Substitutions in an antibody Fv against a bromodomain

The starting design was an antibody Fv modelled against a chordate bromodomain-containing protein. Its VH loops lay mainly across the target's loops and an adjoining helix, while VL faced a lysine- and arginine-rich stretch of helix. All structures here are predictions, and each outcome reflects a computed assessment of the interface rather than a measured affinity.

Target: EQTPLQEALNQLIRQLQRKDPSAFFSFPVTDLVAPGYSSIIKRPMDFSTMKDKVKKECYKSLDELMVDFKIMCENAMIYNKPDTIYHKAARKLLHSGMKILSQVCIE

Starting design: VH: QVQLVQSGAEVKKPGASVKVSCKASGYTFLRFEIHWVRQAPGQGLEWMGRIFPVIAHTKYAPRLQDRVTMTRDTSTSTVYMELSSLRSEDTAVYYCARQPDGPEAYWGQGTTVTVSS VL: DVVMTQSPLSLPVTLGQPASISCKSSQSLEVEFGENELNWFQQRPGQSPRRLIYEASKRASGVPDRFSGSGSGTDFTLKISRVEAEDVGVYYCMQSFTVPWTFGQGTRLEIK

In silico complex, binder last:
Amino acid sequence: EQTPLQEALNQLIRQLQRKDPSAFFSFPVTDLVAPGYSSIIKRPMDFSTMKDKVKKECYKSLDELMVDFKIMCENAMIYNKPDTIYHKAARKLLHSGMKILSQVCIE
Amino acid sequence: QVQLVQSGAEVKKPGASVKVSCKASGYTFLRFEIHWVRQAPGQGLEWMGRIFPVIAHTKYAPRLQDRVTMTRDTSTSTVYMELSSLRSEDTAVYYCARQPDGPEAYWGQGTTVTVSS
Amino acid sequence: DVVMTQSPLSLPVTLGQPASISCKSSQSLEVEFGENELNWFQQRPGQSPRRLIYEASKRASGVPDRFSGSGSGTDFTLKISRVEAEDVGVYYCMQSFTVPWTFGQGTRLEIK
């Protein structure tokens, strides 16, 4: 059975994923999909990895999830040039997701 | 260099299905969605849906979601759009289009599908 | 669905003269950071659609600078500063704000 924190964090991830309807951030980015990614991005992150970390109780608080969420979005803005689809998607997701995170009260 | 090459024209009877292919080249296939848009004779453009090839994630227009299926074959860099239970009003040119990326946008040449009894 | 309404639907223009096409959406297309998810396409006779303008005012790659887009919210305009023979075709606005993507009815541009 899941702890109250695990349940809350999983629900939060679902809310954040609703802001990524194209599922651009649902899975790890590989060098096959994004050439040279692993030489540029040293701490990759995605929603599936965040869900795994919740399952393994790696997060002690909402703040730790928030850091990984920010890293996920910032990675895409580092790798992709500003006027490209993934950069802009990441910028919008970061904005709307941080708004959700600032409004959520998790015990 | 980016090309989307579609399969040839099809003539079908009502009630049948059609499967149109779109072969991509000149870019990283898994990186971008492929969208499908159709155009009935003398009419405007209708978005049908899209597929994201890396995970085969799809989104379909609500009007068509019961009849349309989009798939891909990563080994051949090809997406497929299948439309079932064809009706005469499905007669159209069907286009695949790569997800736009800033100033870059690419469309296939179109595939004419004629549904007639 | 977001309804996109173009005017005029038929646009005869004298060669070398300006042309202007209006597009109105049934809801605002503005997203965060002031961007508008409005696109303009050109479809020449017998050809696939070609994107001219994205984000209401940015020209797509390879599009001549005689094409310009403007507007925000629900009201958008495509302008051609000097119409050339190759500009004959149908022009569509399209919103990419939400799925399903929706297109205007089209504006047929013809040389008088």

Numbering is sequential along each chain rather than by an antibody scheme, and binder residues are marked VH or VL. Each variant was compared with its parent, the best design up to that point.

VH F32S ranked far lower than the starting design. In CDR-H1, the phenylalanine had rested against target Y86, and with serine the complex could not be placed reliably. A small polar side chain probably could not replace the ring's packing surface.

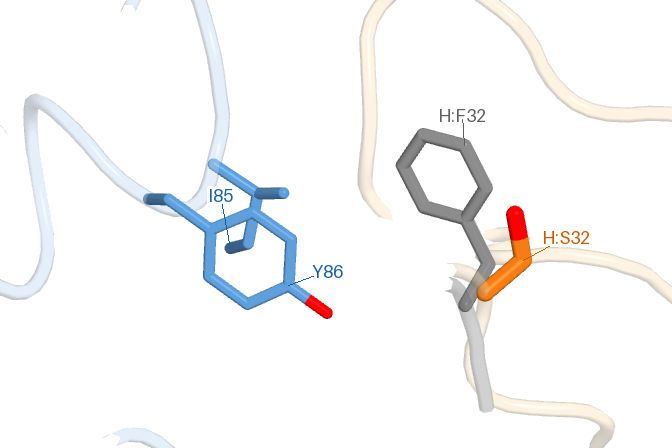
VH F32S is overlaid on the parent's pose near target I85 and Y86, with the old side chain gray, the new one orange and target residues blue. Here and below, any dashes link polar atoms that lie close in one sampled model; the text counts only contacts that most of the models share.

VL V31D was predicted to be harmful. This CDR-L1 valine had touched target K92. Although aspartate could in principle pair with lysine, the variant had no dependable pose, so its contacts offered no explanation.

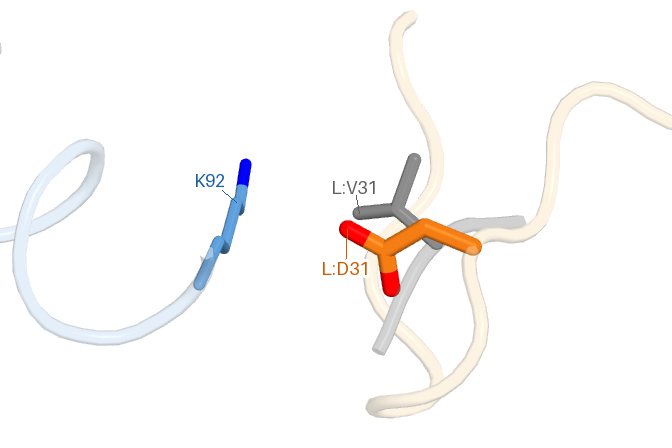
VL V31D is overlaid on the parent's pose beside target K92.

VH E33L came out ahead in the prediction and became the parent. Both residues met target F24 from CDR-H1, but leucine presumably suited the nonpolar ring better than a charged carboxylate did. VH R50 also gained a hydrogen bond to the backbone of target P21.

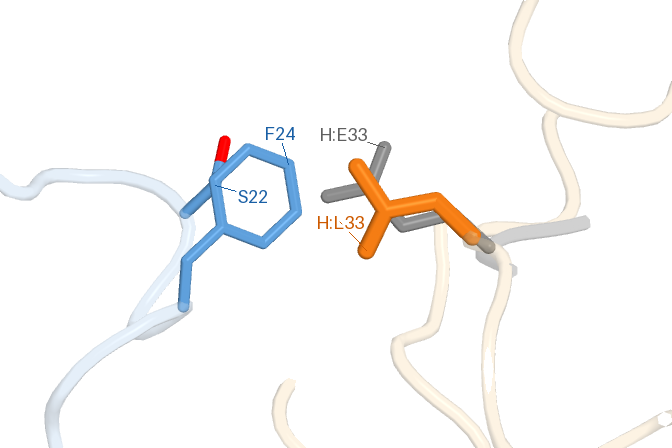
VH E33L is shown with target S22 and F24.

VH D101S was predicted to destabilize the complex greatly. The CDR-H3 aspartate had fitted against target T84 and I85 and hydrogen-bonded to the I85 backbone. Serine, shorter and uncharged, may have been unable to hold that arrangement, and no convincing pose emerged.

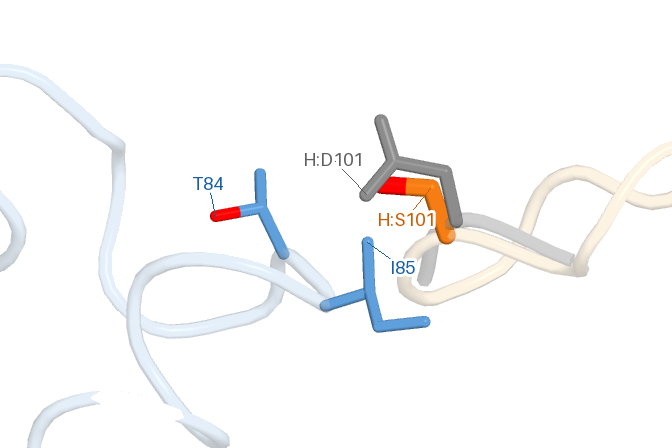
VH D101S is shown with target T84 and I85.

VL V31D, now made on the parent carrying VH L33, ranked higher and was carried forward. Aspartate kept valine's contact with target K92 and added a salt bridge to it, while VL F33 also came against that lysine. The two tests of this substitution differed only at VH 33, suggesting that the charge pair paid off only when the VH side was better seated.

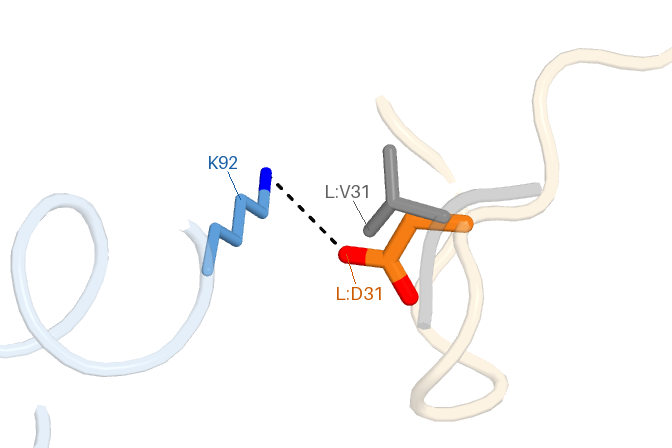
VL V31D is shown beside target K92.

VH L33P was predicted to stabilize the complex further, giving a new parent. Proline retained the contact with target F24. Next door, VH F32 gained packing against target I85 and Y86, and VH R50 formed a hydrogen bond to the backbone of target S22. Because proline restricts its own backbone, it may have held CDR-H1 in a favorable shape.

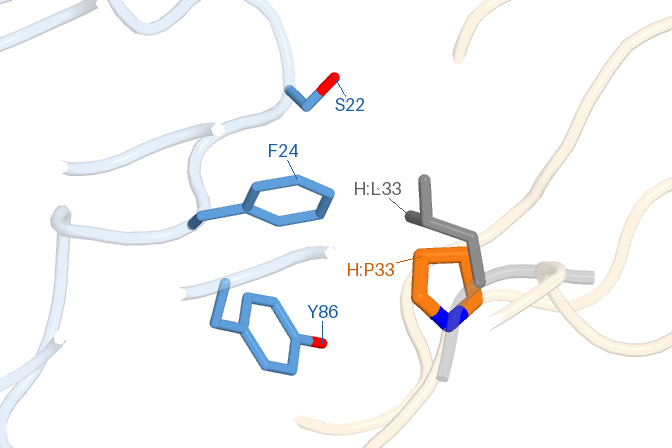
VH L33P is shown with target S22, F24 and Y86.

VH R31F came out behind in the prediction. The CDR-H1 residue kept its backbone hydrogen bond to target Y86, and the new ring touched target V33, A34, Y79 and Y86. However, arginine's hydrogen bond to target N80 disappeared, as did the packing of VH F32 against target I85 and Y86. The added nonpolar contact apparently did not cover those losses.

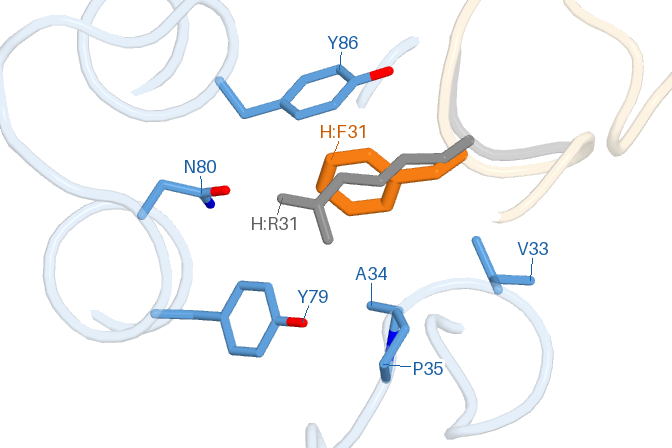
VH R31F is shown among target V33, A34, P35, Y79, N80 and Y86.

VH R31A ranked far below the parent. The backbone bond to target Y86 again survived, but the bond to target N80 and the VH F32 packing were lost, and VH D101 no longer rested on target I85. Unlike phenylalanine, alanine offered no new packing in return, which may explain the larger drop.

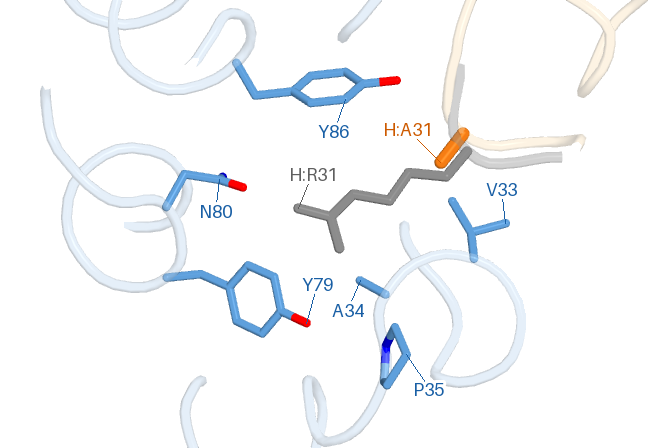
VH R31A is shown among target V33, A34, P35, Y79, N80 and Y86.

VL F33R was predicted to be very harmful. In CDR-L1, phenylalanine had spanned target R91, K92 and H95. Arginine touched only R91 and brought a positive charge close to it, so repulsion probably compounded the lost packing.

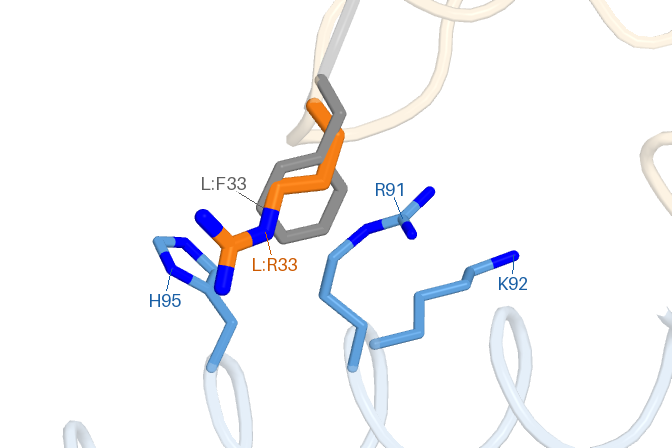
VL F33R is shown with target R91, K92 and H95.

With VH G102Y, the design fell far behind in the prediction. The CDR-H3 glycine had shared a backbone-to-backbone hydrogen bond with target D83. Tyrosine traded this for side-chain contact with target D83 and T84, while VH F32 lost target Y86 and VH R50 lost its bond to target S22. The bulky ring seems to have disturbed the fit well beyond its own site.

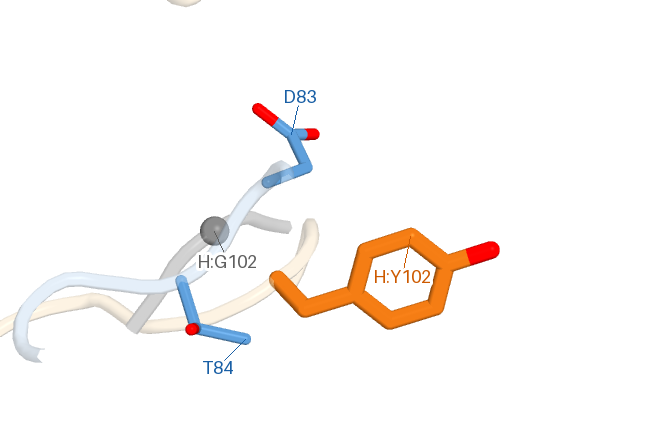
VH G102Y is shown with target D83 and T84.

VH G102L also ranked much lower. Leucine only grazed target D83 and K88, and the backbone bond was gone. New contacts from VH R31 to target V33 and from VH F52 to target Y86 came with the loss of the VH F32 packing and the VH R50 bond to target S22, suggesting that VH had shifted.

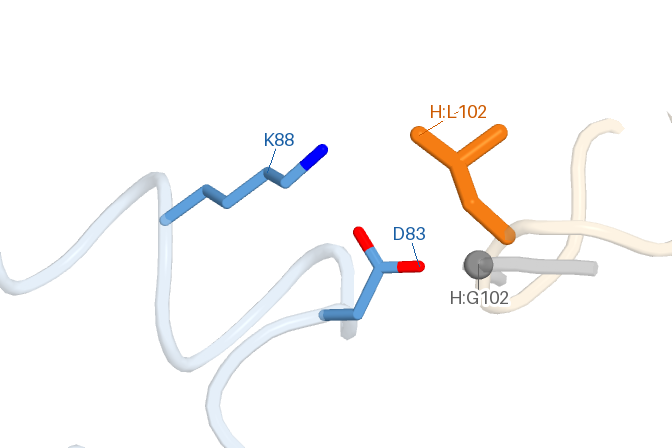
VH G102L is shown with target D83 and K88.

VH G102N was predicted to be strongly destabilizing. Asparagine touched target D83 and still hydrogen-bonded to its backbone, and VL K58 no longer sat near the like charge of target K88. These contacts did not explain the drop. One possibility is that the loop needed backbone angles or a close approach that glycine allows most easily.

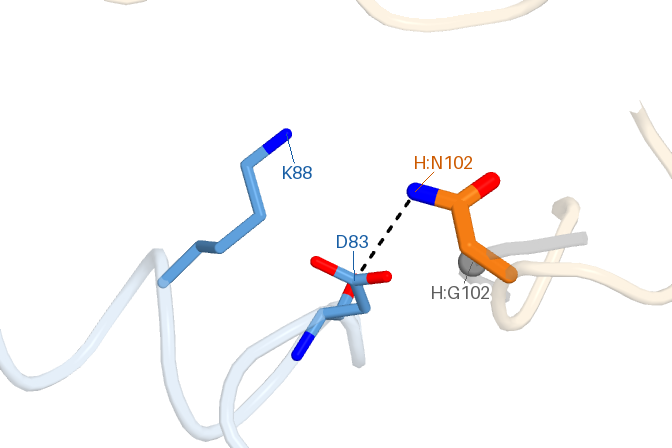
VH G102N is shown with target D83 and K88.

VL F33L was predicted to be harmless, ranking about level with the parent, which stayed unchanged. Leucine kept the contacts with target R91 and K92 but not H95, and VL E32 gained a hydrogen bond to target S96. Nonpolar packing along the long basic side chains evidently did not require an aromatic ring.

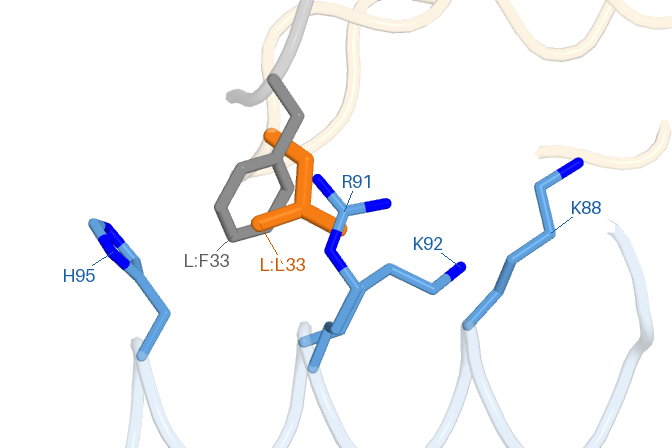
VL F33L is shown with target K88, R91, K92 and H95.

VH G102M came out far behind in the prediction. Methionine reached target T84, I85 and K88 but lacked glycine's backbone bond to target D83. Packing was also lost between VH F32 and target Y86, VH D101 and target I85, and VL D31 and target K92. Even a flexible side chain appeared to displace existing contacts.

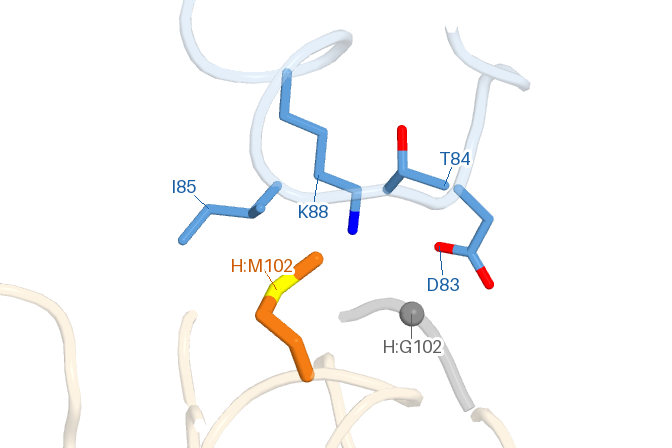
VH G102M is shown with target D83, T84, I85 and K88, with the parent overlaid on the variant's pose.

VL Y54T ranked far lower. Although a framework residue, the tyrosine had both leaned on target D83 and hydrogen-bonded to it. Threonine, probably too short to reach despite its hydroxyl, made no consistent target contact, and VH F32 lost touch with target Y86.

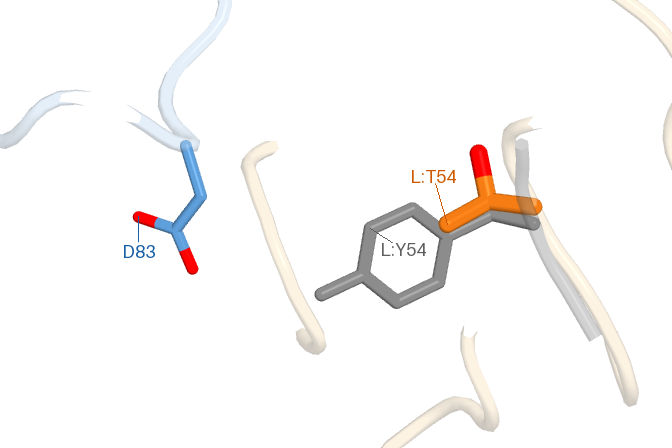
VL Y54T is shown beside target D83.

For VH D101L, the prediction was a large destabilization. Aspartate's fit against target T84 and I85 gave way to a complex with no reliable pose. Leucine has a similar branched shape, but its side chain cannot accept a hydrogen bond. Together with the serine result, this suggested that both reach and polar chemistry mattered.

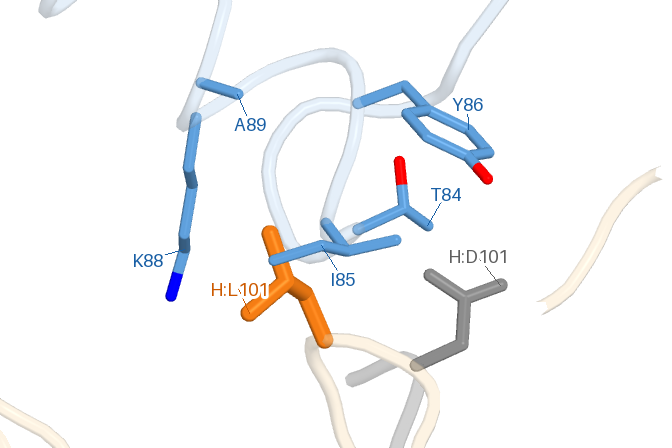
VH D101L is overlaid on the parent's pose near target T84, I85, Y86, K88 and A89.

VL F33E ranked below the parent. Glutamate still touched target R91 and K92 and formed a salt bridge with R91, but lost target H95. Leucine had lost H95 without penalty, so a likelier cost was stripping water from another carboxylate in an already acidic loop.

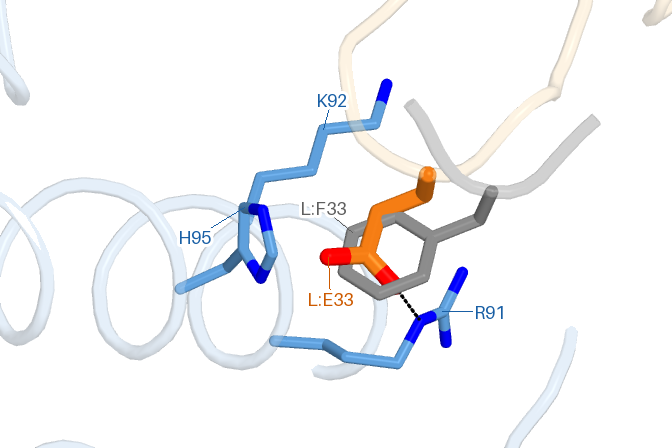
VL F33E is shown with target R91, K92 and H95.

VH G102I was predicted to be highly harmful. Isoleucine touched target D83 without glycine's backbone bond. VH F52 gained contact with target Y86, but VH F32 lost both I85 and Y86 on the target. A side chain branching so near the backbone probably fitted poorly into a loop shaped around glycine.

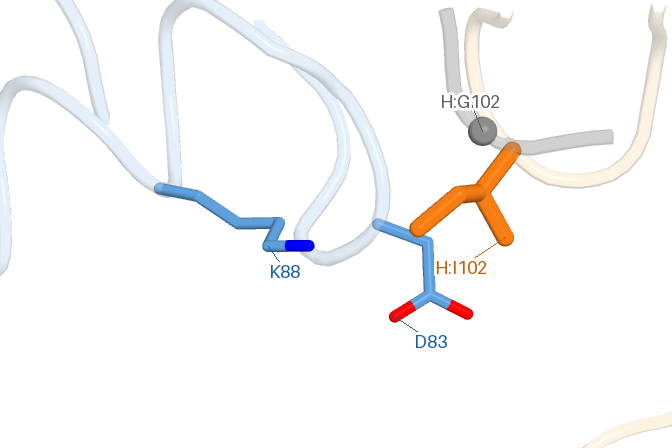
VH G102I is shown with target D83 and K88.

The best design overall was VH E33P + VL V31D, with the proline reached by way of leucine. It ranked far higher than the starting design, and its interface was predicted with confidence.

Final design: VH: QVQLVQSGAEVKKPGASVKVSCKASGYTFLRFPIHWVRQAPGQGLEWMGRIFPVIAHTKYAPRLQDRVTMTRDTSTSTVYMELSSLRSEDTAVYYCARQPDGPEAYWGQGTTVTVSS VL: DVVMTQSPLSLPVTLGQPASISCKSSQSLEDEFGENELNWFQQRPGQSPRRLIYEASKRASGVPDRFSGSGSGTDFTLKISRVEAEDVGVYYCMQSFTVPWTFGQGTRLEIK

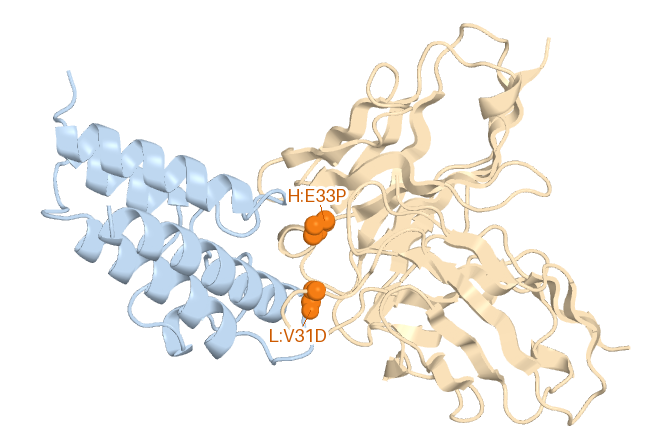
The whole final complex is shown with the target pale blue, the binder pale orange and the side chains of VH P33 and VL D31 as orange spheres.

On the VH side, the predictions favored a nonpolar residue at position 33 against target F24, with proline ahead of leucine, and phenylalanine at 32 against target I85 and Y86. They also favored specific hydrogen bonds from VH R31 to target N80, from VH D101 to the backbone of target I85, and from VL Y54 to target D83. Glycine was strongly preferred at VH 102, where every replacement tested, whether aromatic, aliphatic or polar, ranked far lower.

Along the target's basic helix, the predictions favored aspartate at VL 31 opposite target K92, a gain seen only after VH E33 had been replaced. At VL 33 they preferred phenylalanine or leucine against target R91 and K92. The changes to avoid, by these predictions, were a charge of either sign at VL 33, a side chain at VH 102, a small polar residue at VH 32, and giving up the hydrogen-bonding side chains of VH R31, VH D101 or VL Y54.